# Nanobody swaps against an antibiotic biosynthesis monooxygenase

The target is an antibiotic biosynthesis monooxygenase from an Acidobacteriota bacterium.

Target sequence: MPKKAEREIVCIAQFTAKHGKEDELIAALHSLMAPTHKEKGCIRYELNQNIDNPRVITFIEKFASKEDFDLHCNMPYIKAHFEKSPQWAALRPGAPPPATTTFAL

Starting nanobody, numbered sequentially like the target: EVQLVESGGGLVQPGGSLRLSCAASGVTSGDTIMGWFRQAPGKGREFVATHPILDSYGRTNYADSVKGRFTISRDNAGNSVYLQMNSLRAEDTAVYYCLFIEFPSDSGSDVDSYWGQGTQVTVSS

In silico complex, binder last:
């Protein structure tokens, strides 16, 4: 059977900082960028802050395949971050942030 | 309980260098993140650099505006962080704040964060 081309994944993940904890969240999220950029399947991993609501911090992510995205989500530094981020973000421990995950066209 | 002492700011000419220091005392164990933010007059506070310490799972990172000019580092004990600032420009003029985030060993417990009082960096002819 012919091998299907891998489809790239775009993910937009949003974190909402607790009041007054925006910069702490930003520092923690910045610490994920270098190891993520070293992942073979990482094409884009960009951190942004909403202009109108500085508590809303967004990653714009792109990965070479669904498998690469799943690998990223299971990296130890990603799992550990989700366990710790609720202390300054409005999330349950271990819960991923609200996100939109799509195939790139 | 954690206290931060920042030092190393001052007046310097464009193209010059400064080294900022931030020493943390009263630290308990666990994963930590230290970093630097800065605030220029009339502007919001902005991220400069982050350095996860010891048992941390992250890596150093920098704001794009300072990459290649600034270097964050830590001492062997991990309770002091430094910011070496080279090729300084007028737009680097700001109060620089040290941030210390201490995670409890129980990942379900609240994290503590601490800010230094700031050290002024002025880049002017």
């Amino acid at each position: 059977m012919p091998k299907k081309a891998e489809r790239e994944i775009v993910c937009i993940a949003q974190f909402t900082a607790k009041h007054g904890k925006e910069d702490e969240l930003i520092a923690a999220l910045h610490s994920l960028m270098a190891p993520t950029h070293k992942e073979k399947g990482c094409i884009r991993y960009e951190l942004n802050q909403n202009i109108d609501n500085p508590r809303v911090i967004t990653f714009i992510e792109k990965f070479a395949s669904k498998e690469d995205f799943d690998l990223h989500c299971n990296m130890p530094y990603i799992k550990a971050h989700f366990e710790k981020s609720p202390q300054w973000a409005a999330l349950r421990p271990g819960a991923p942030p609200p996100a939109t995950t799509t195939f790139a066209l | 309980e954690v206290q931060l002492v920042e030092s190393g700011g001052g007046l310097v000419q464009p193209g010059g260098s400064l080294r900022l220091s931030c020493a943390a005392s009263g630290v308990t164990s666990g994963d930590t993140i230290m970093g630097w933010f800065r605030q220029a007059p009339g502007k919001g506070r902005e991220f400069v650099a982050t350095h996860p310490i010891l048992d941390s799972y992250g890596r150093t990172n920098y704001a794009d505006s300072v990459k290649g000019r600034f270097t964050i580092s830590r001492d062997n004990a991990g309770n002091s962080v430094y910011l070496q600032m080279n090729s300084l420009r007028a737009e680097d003029t700001a109060v620089y704040y040290c941030l210390f985030i201490e995670f409890p060993s129980d990942s379900g417990s609240d994290v503590d964060s601490y800010w230094g009082q700031g050290t002024q960096v002025t880049v002017s002819s």

All structures here are computed, and so is every verdict on whether a swap helps binding, hurts it or leaves it alone; nothing is measured.

## CDR2 beside the target's Ser31

The binder's Arg59 rests on the target's Pro35 and shares a backbone hydrogen bond with its Ser31. What does R59M do to the starting design, our first template?

Result: Predicted binding is much stronger, and this variant becomes the template. Met59 keeps both contacts and adds the target's Ala34 and Lys38, although the binder's Tyr57 lets go of the target's His81 and Lys84. A neutral, flexible chain probably suits this patch better than a positive charge near Lys38.

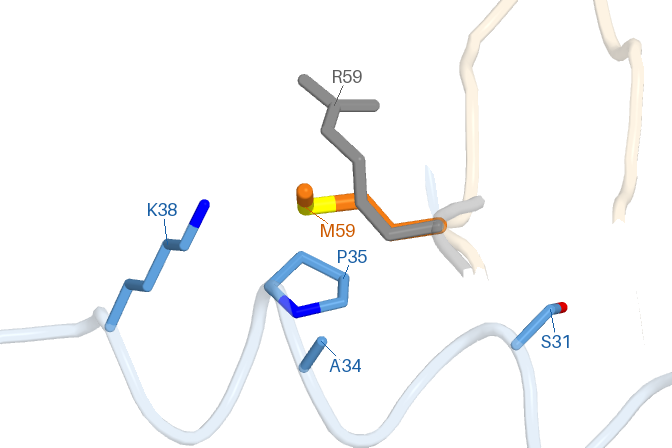
R59M beside target Ser31, Ala34, Pro35 and Lys38, with the old side chain gray, the new one orange and target residues blue. Each close-up shows one of several predicted models, with close polar atoms joined by dashes; the text goes by what most predictions agree on, which may be fewer bonds.

With Met59 against the target's Ala34, Pro35 and Lys38, how does another hydrophobic residue fare in M59I?

Result: The calculation strongly disfavors it and finds no reliable pose. Hydrophobicity alone seems insufficient; isoleucine branches next to the backbone and lacks methionine's reach.

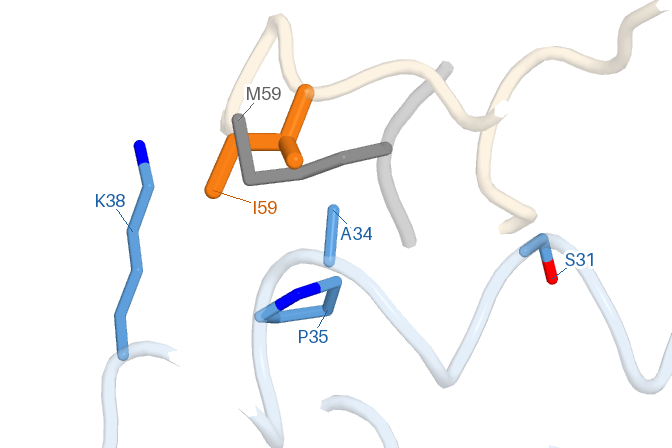
M59I with target Ser31, Ala34, Pro35 and Lys38.

## CDR3 facing the target's Glu24 and Lys18

The binder's Leu99 lies against the target's Glu24. What happens when L99V shortens it?

Result: The variant is predicted to bind far more weakly, with no dependable placement. Valine may be too short, or too crowded near the backbone, to fill this space.

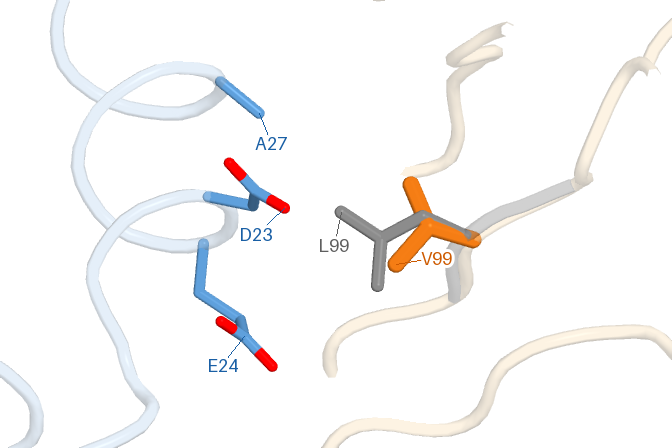
L99V overlaid on the template's pose, near target Asp23, Glu24 and Ala27.

The binder's Asp110 forms a salt bridge with the target's Lys18. How does reversing its charge with D110K play out?

Result: Predicted binding is much weaker, and the pose becomes uncertain. An attracting pair has presumably become a repelling one.

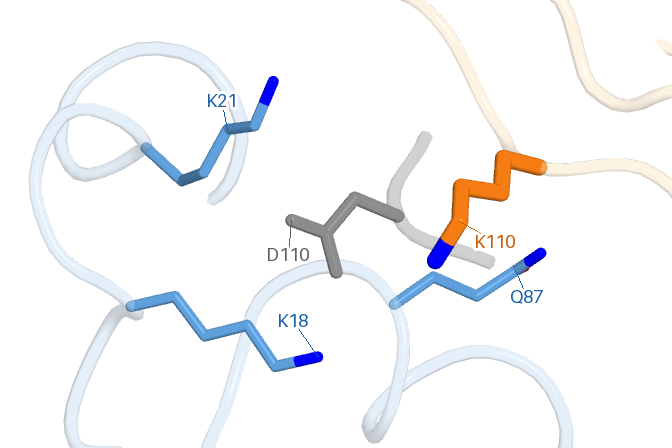
D110K overlaid on the template's pose, near target Lys18, Lys21 and Gln87.

What if D110F offers the target's Lys18 an uncharged ring instead of aspartate?

Result: This too is strongly disfavored by the calculation, with no trustworthy pose. Since a neutral replacement also fares poorly, the salt bridge itself probably matters.

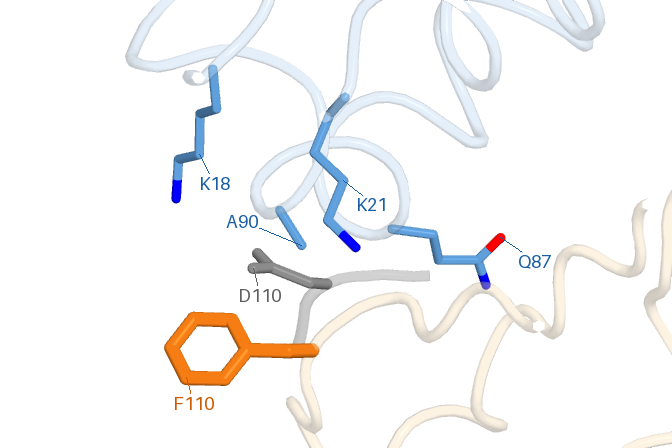
D110F with target Lys18, Lys21, Gln87 and Ala90.

## CDR2 and CDR3 along the target's helices

In the template, the binder's Tyr57 only grazes the target's Tyr77. What does Y57I make of this position?

Result: Predicted binding is weaker. Ile57 does settle against the target's Ala80 and Lys84, so the contacts do not explain the decline. New contacts need not mean a better design.

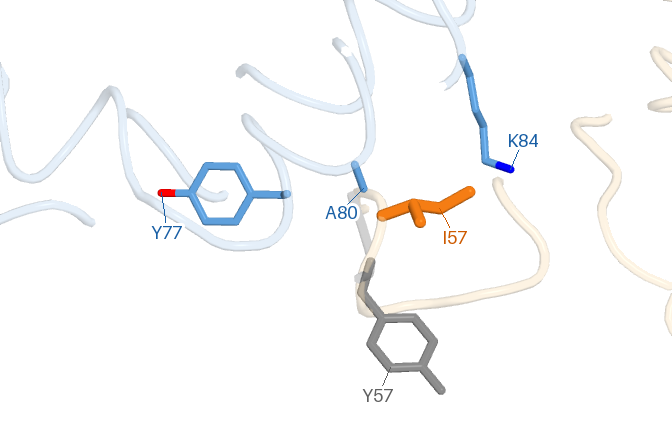
Y57I with target Tyr77, Ala80 and Lys84.

The binder's Thr50 hydrogen-bonds to the backbone of the target's Ala27 and nestles against Ala27, His30 and Ser31. What follows from T50K?

Result: The calculation disfavors it heavily and cannot place the binder with confidence. A long, charged chain probably has no room where a small hydroxyl meets the helix.

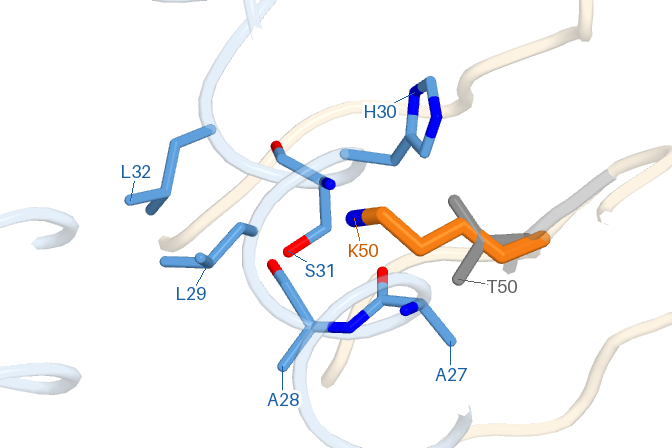
T50K overlaid on the template's pose, near target Ala27, His30 and Ser31.

Back at the binder's Leu99, which touches the target's Glu24, what is the effect of L99M?

Result: Predicted binding is about the same, and the template stays. Met99 merely brushes the target's Ala27, while the binder's Ser107 gains a backbone hydrogen bond to the target's Gln87. Given the valine trial, a longer nonpolar chain may matter more here than the particular contact with Glu24.

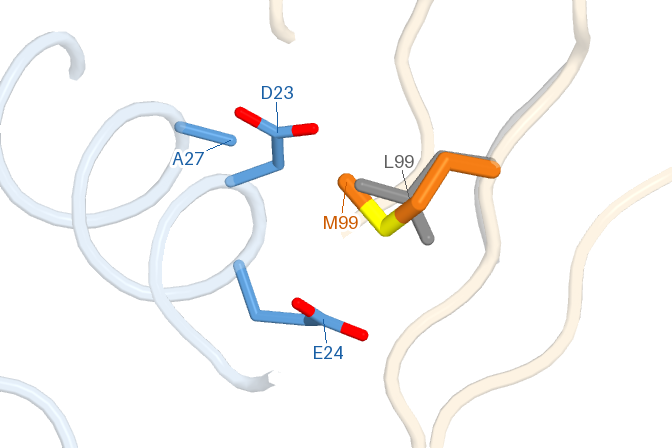
L99M with target Asp23, Glu24 and Ala27.

The binder's Tyr57 skims the target's Tyr77, its Phe103 covers Lys84 and Trp88, and its Asp110 pairs with Lys18. How does Y57D + F103G + D110N fare?

Result: Predicted binding falls steeply, and no reliable pose emerges. Losing two rings and the salt-bridging charge could all contribute, but the blame cannot be divided.

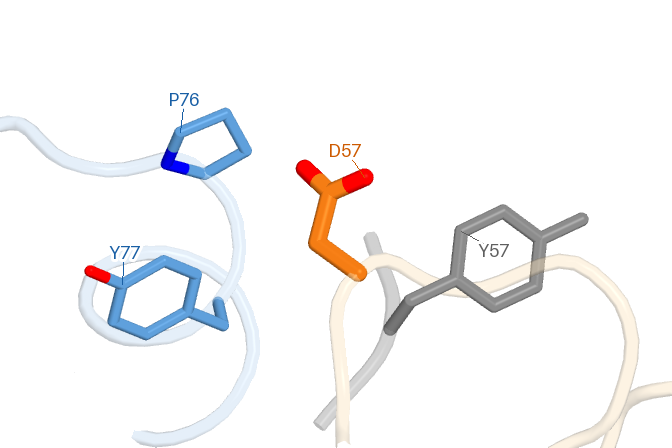
Y57D overlaid on the template's pose, near target Pro76 and Tyr77.

## CDR3 around the target's Glu24

The binder's Ile101 leans on the target's Glu24. What does a positive charge bring in I101R?

Result: The calculation strongly disfavors the swap and leaves the pose unresolved. Arginine could in principle pair with glutamate, but this spot probably calls for compact, nonpolar packing.

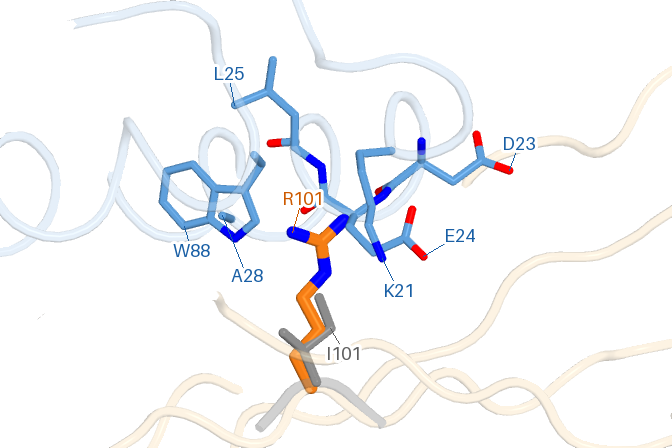
I101R overlaid on the template's pose, near target Lys21, Glu24, Ala28 and Trp88.

The binder's Ser113 touches and hydrogen-bonds to the target's Glu24. What comes of S113T, which keeps the hydroxyl and adds a methyl group?

Result: Predicted binding is far weaker, with no convincing pose. Even one methyl may crowd the site or turn the hydroxyl away from its partner.

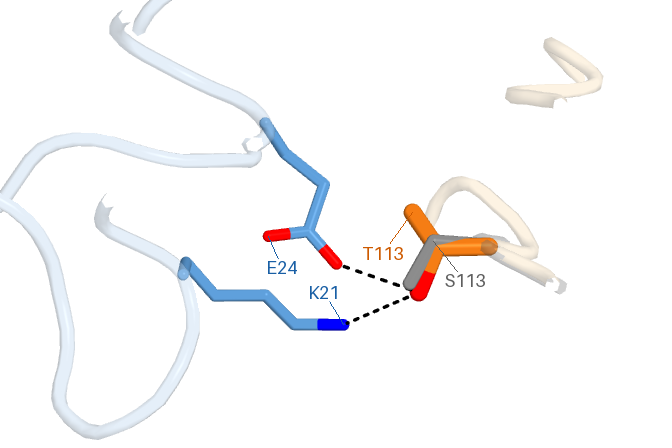
S113T with target Lys21 and Glu24.

Glutamine can also donate a hydrogen bond. How does S113Q compare with serine beside the target's Glu24?

Result: It is predicted to bind much more weakly, again without a settled pose. The longer chain probably overshoots a partner that serine reaches at close range.

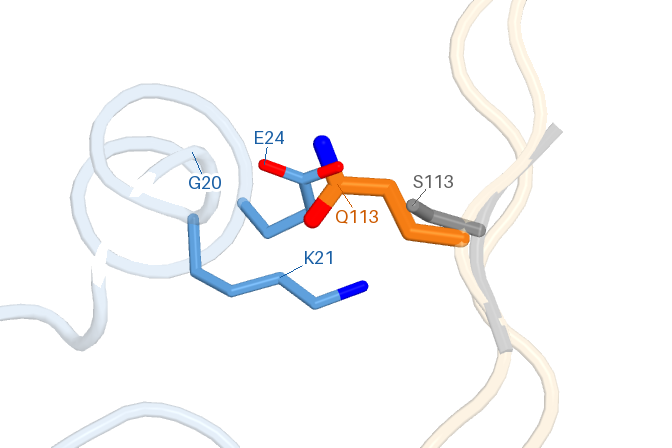
S113Q overlaid on the template's pose, near target Gly20, Lys21 and Glu24.

And what about S113W, which trades serine's bond to the target's Glu24 for a broad ring?

Result: The calculation is firmly against it and gives no reliable placement. This fits a site with little spare room.

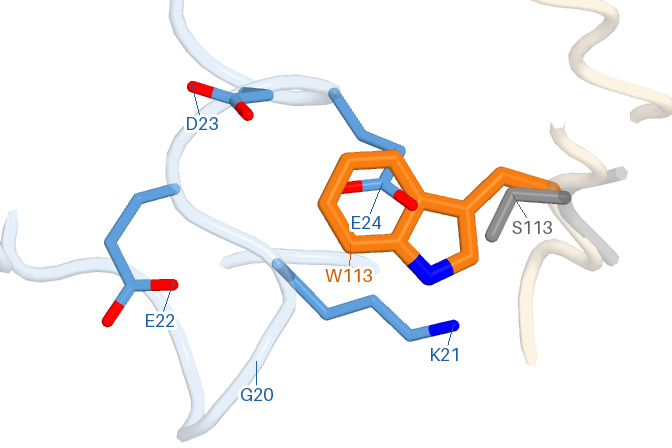
S113W overlaid on the template's pose, near target Lys21, Asp23 and Glu24.

## CDR2 and its neighboring loops

The binder's Thr50 bonds to the target's Ala27 backbone, while its Tyr57 lightly touches the target's Tyr77 and its Gly58 grazes Ser31 and Tyr77. What does T50I + Y57N + G58A do?

Result: Predicted binding is much weaker, and the pose is uncertain. Losing the Thr50 hydroxyl is one plausible cause, but this trial does not isolate it.

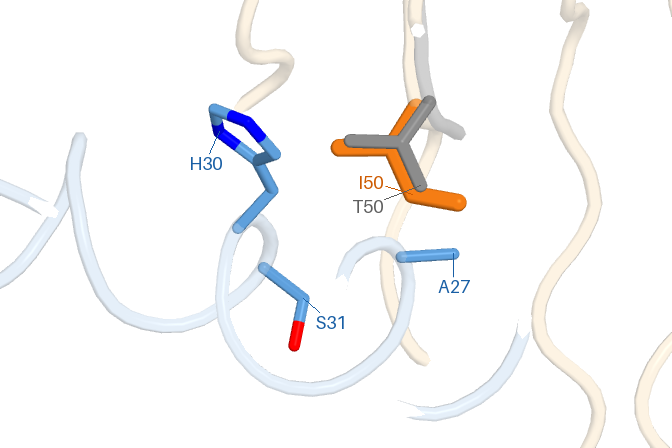
T50I with target Ala27, His30 and Ser31.

The binder's Leu54 has no consistent contact with the target. What difference does L54M make?

Result: This variant is predicted to bind more tightly and becomes the template. Met54 makes no consistent contact either, but the binder's Tyr57 regains the target's His81 and Lys84. The benefit may be indirect, through the way CDR2 sits.

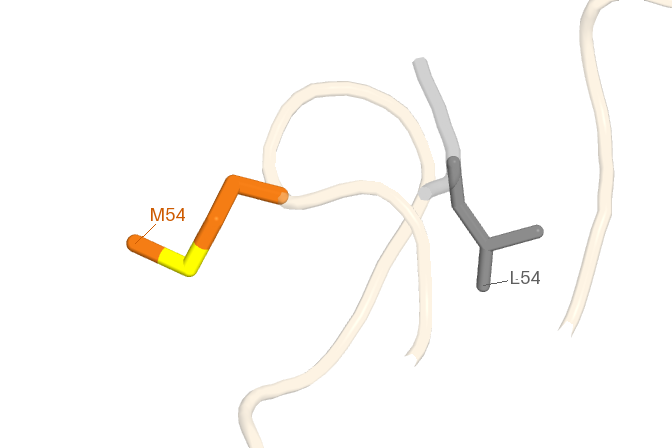
L54M with the old binder overlaid on the new pose, and no target residue near enough to draw.

The binder's Pro52 rests on the target's Ser31, whereas its Gly30 and Ser105 have no lasting target contacts. How does G30S + P52A + S105L fare?

Result: The calculation favors the trio, which is carried forward as the template. The binder's Ser30 and Leu105 make no lasting contacts, and Ala52 only brushes Ser31. Its Met59 gains packing against the target's Ser31 and Tyr77, while its Tyr57 leaves Ala80, His81 and Lys84. CDR2 seems to resettle, but no single swap can take the credit.

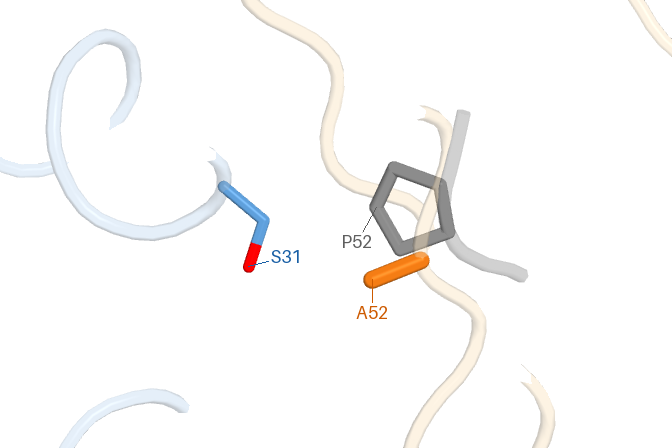
P52A with target Ser31.

## CDR1 and CDR3 around the target's Trp88

The binder's Asp31 forms a salt bridge with the target's Lys84, its Phe103 covers Lys84 and Trp88, and its Ser113 now hydrogen-bonds to both Lys21 and Glu24. What happens with D31N + F103V + S113T?

Result: Predicted binding drops sharply. Asn31 and Val103 lose steady contact with the target, and Thr113 touches Glu24 without either hydrogen bond. S113T was already disfavored alone on an earlier template, so the cost of the other two swaps is unclear.

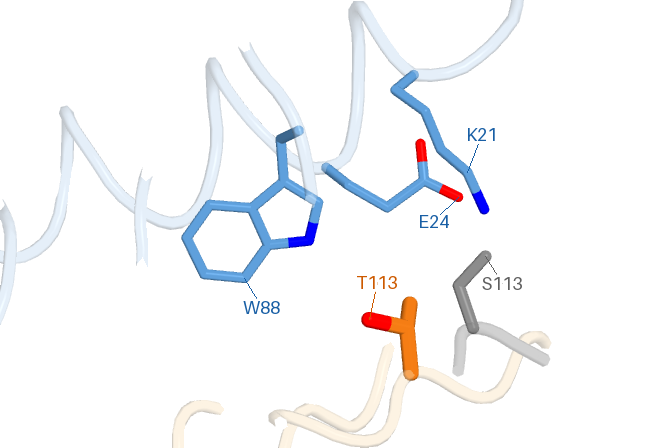
S113T with target Lys21, Glu24 and Trp88.

With the binder's Ser113 bonded to the target's Lys21 and Glu24, what does S113R offer?

Result: It is strongly disfavored by the calculation, with no dependable pose. Arginine might attract Glu24, but it would also approach Lys21 and, like the other replacements here, is probably too large.

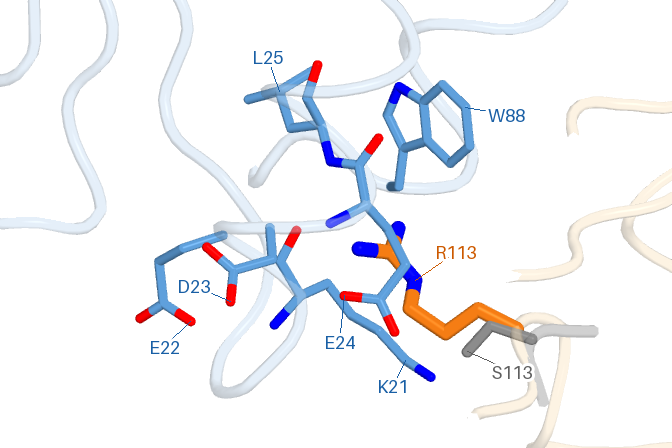
S113R overlaid on the template's pose, near target Lys21, Asp23, Glu24 and Trp88.

The binder's Ile33 sits against the target's Ala28 and Trp88, its Leu99 meets Glu24, and its Asp110 pairs with Lys18. How does I33L + L99E + D110V turn out?

Result: The variant is predicted to bind far more weakly and has no reliable pose. It puts an acid beside the target's Glu24 and removes the salt bridge, either of which could hurt. I33L cannot be judged separately.

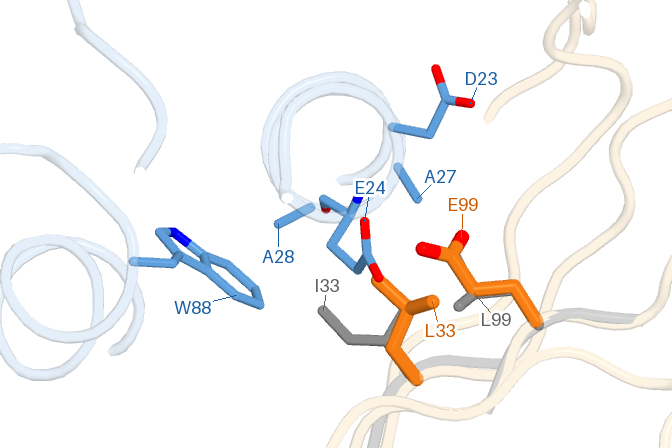
I33L + L99E overlaid on the template's pose, near target Glu24, Ala27, Ala28 and Trp88.

## The whole interface

The best design carries G30S + P52A + L54M + R59M + S105L. Its modelled interface is confident, and its predicted binding is much stronger than that of the starting design. In this model, the binder's Met54 does reach the target's Ala80 and Lys84.

Final sequence: EVQLVESGGGLVQPGGSLRLSCAASGVTSSDTIMGWFRQAPGKGREFVATHAIMDSYGMTNYADSVKGRFTISRDNAGNSVYLQMNSLRAEDTAVYYCLFIEFPLDSGSDVDSYWGQGTQVTVSS

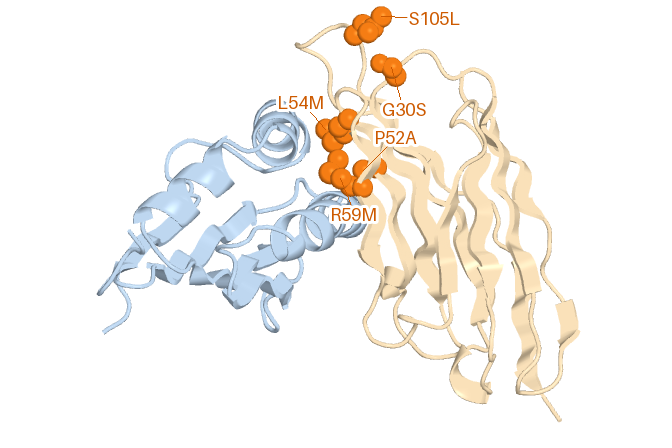
The final complex, with the target pale blue, the binder pale orange and side chains that differ from the start as orange spheres.

The predictions favor a binder that covers the target's helical face from Asp23 to Pro35 with largely nonpolar side chains. Framework residues Phe37, Phe47 and Trp115 contribute, as do Arg45 pairing with the target's Asp23 and Asn61 bonding to its His30, though none was varied. Binder position 59 does best with flexible, neutral methionine, position 99 takes leucine or methionine, and position 57 prefers tyrosine to isoleucine. The binder's Ile33, Ile101, Phe103 and Val111 surround the target's Trp88.

Among the polar contacts, the predictions favor keeping the binder's small hydroxyl residues, Thr50 at the target's Ala27 and Ser113 at its Lys21 and Glu24. They also favor Asp110 opposite the target's Lys18. The binder's Asp31 pairs similarly with Lys84, but was never changed alone.

The swaps they disfavor include anything tried that is larger than serine at 113, long positive chains at 50 or 101, loss of the acid at 110, and branching next to the backbone at 59 or 99. Loop positions with little direct contact, such as 54, are worth exploring.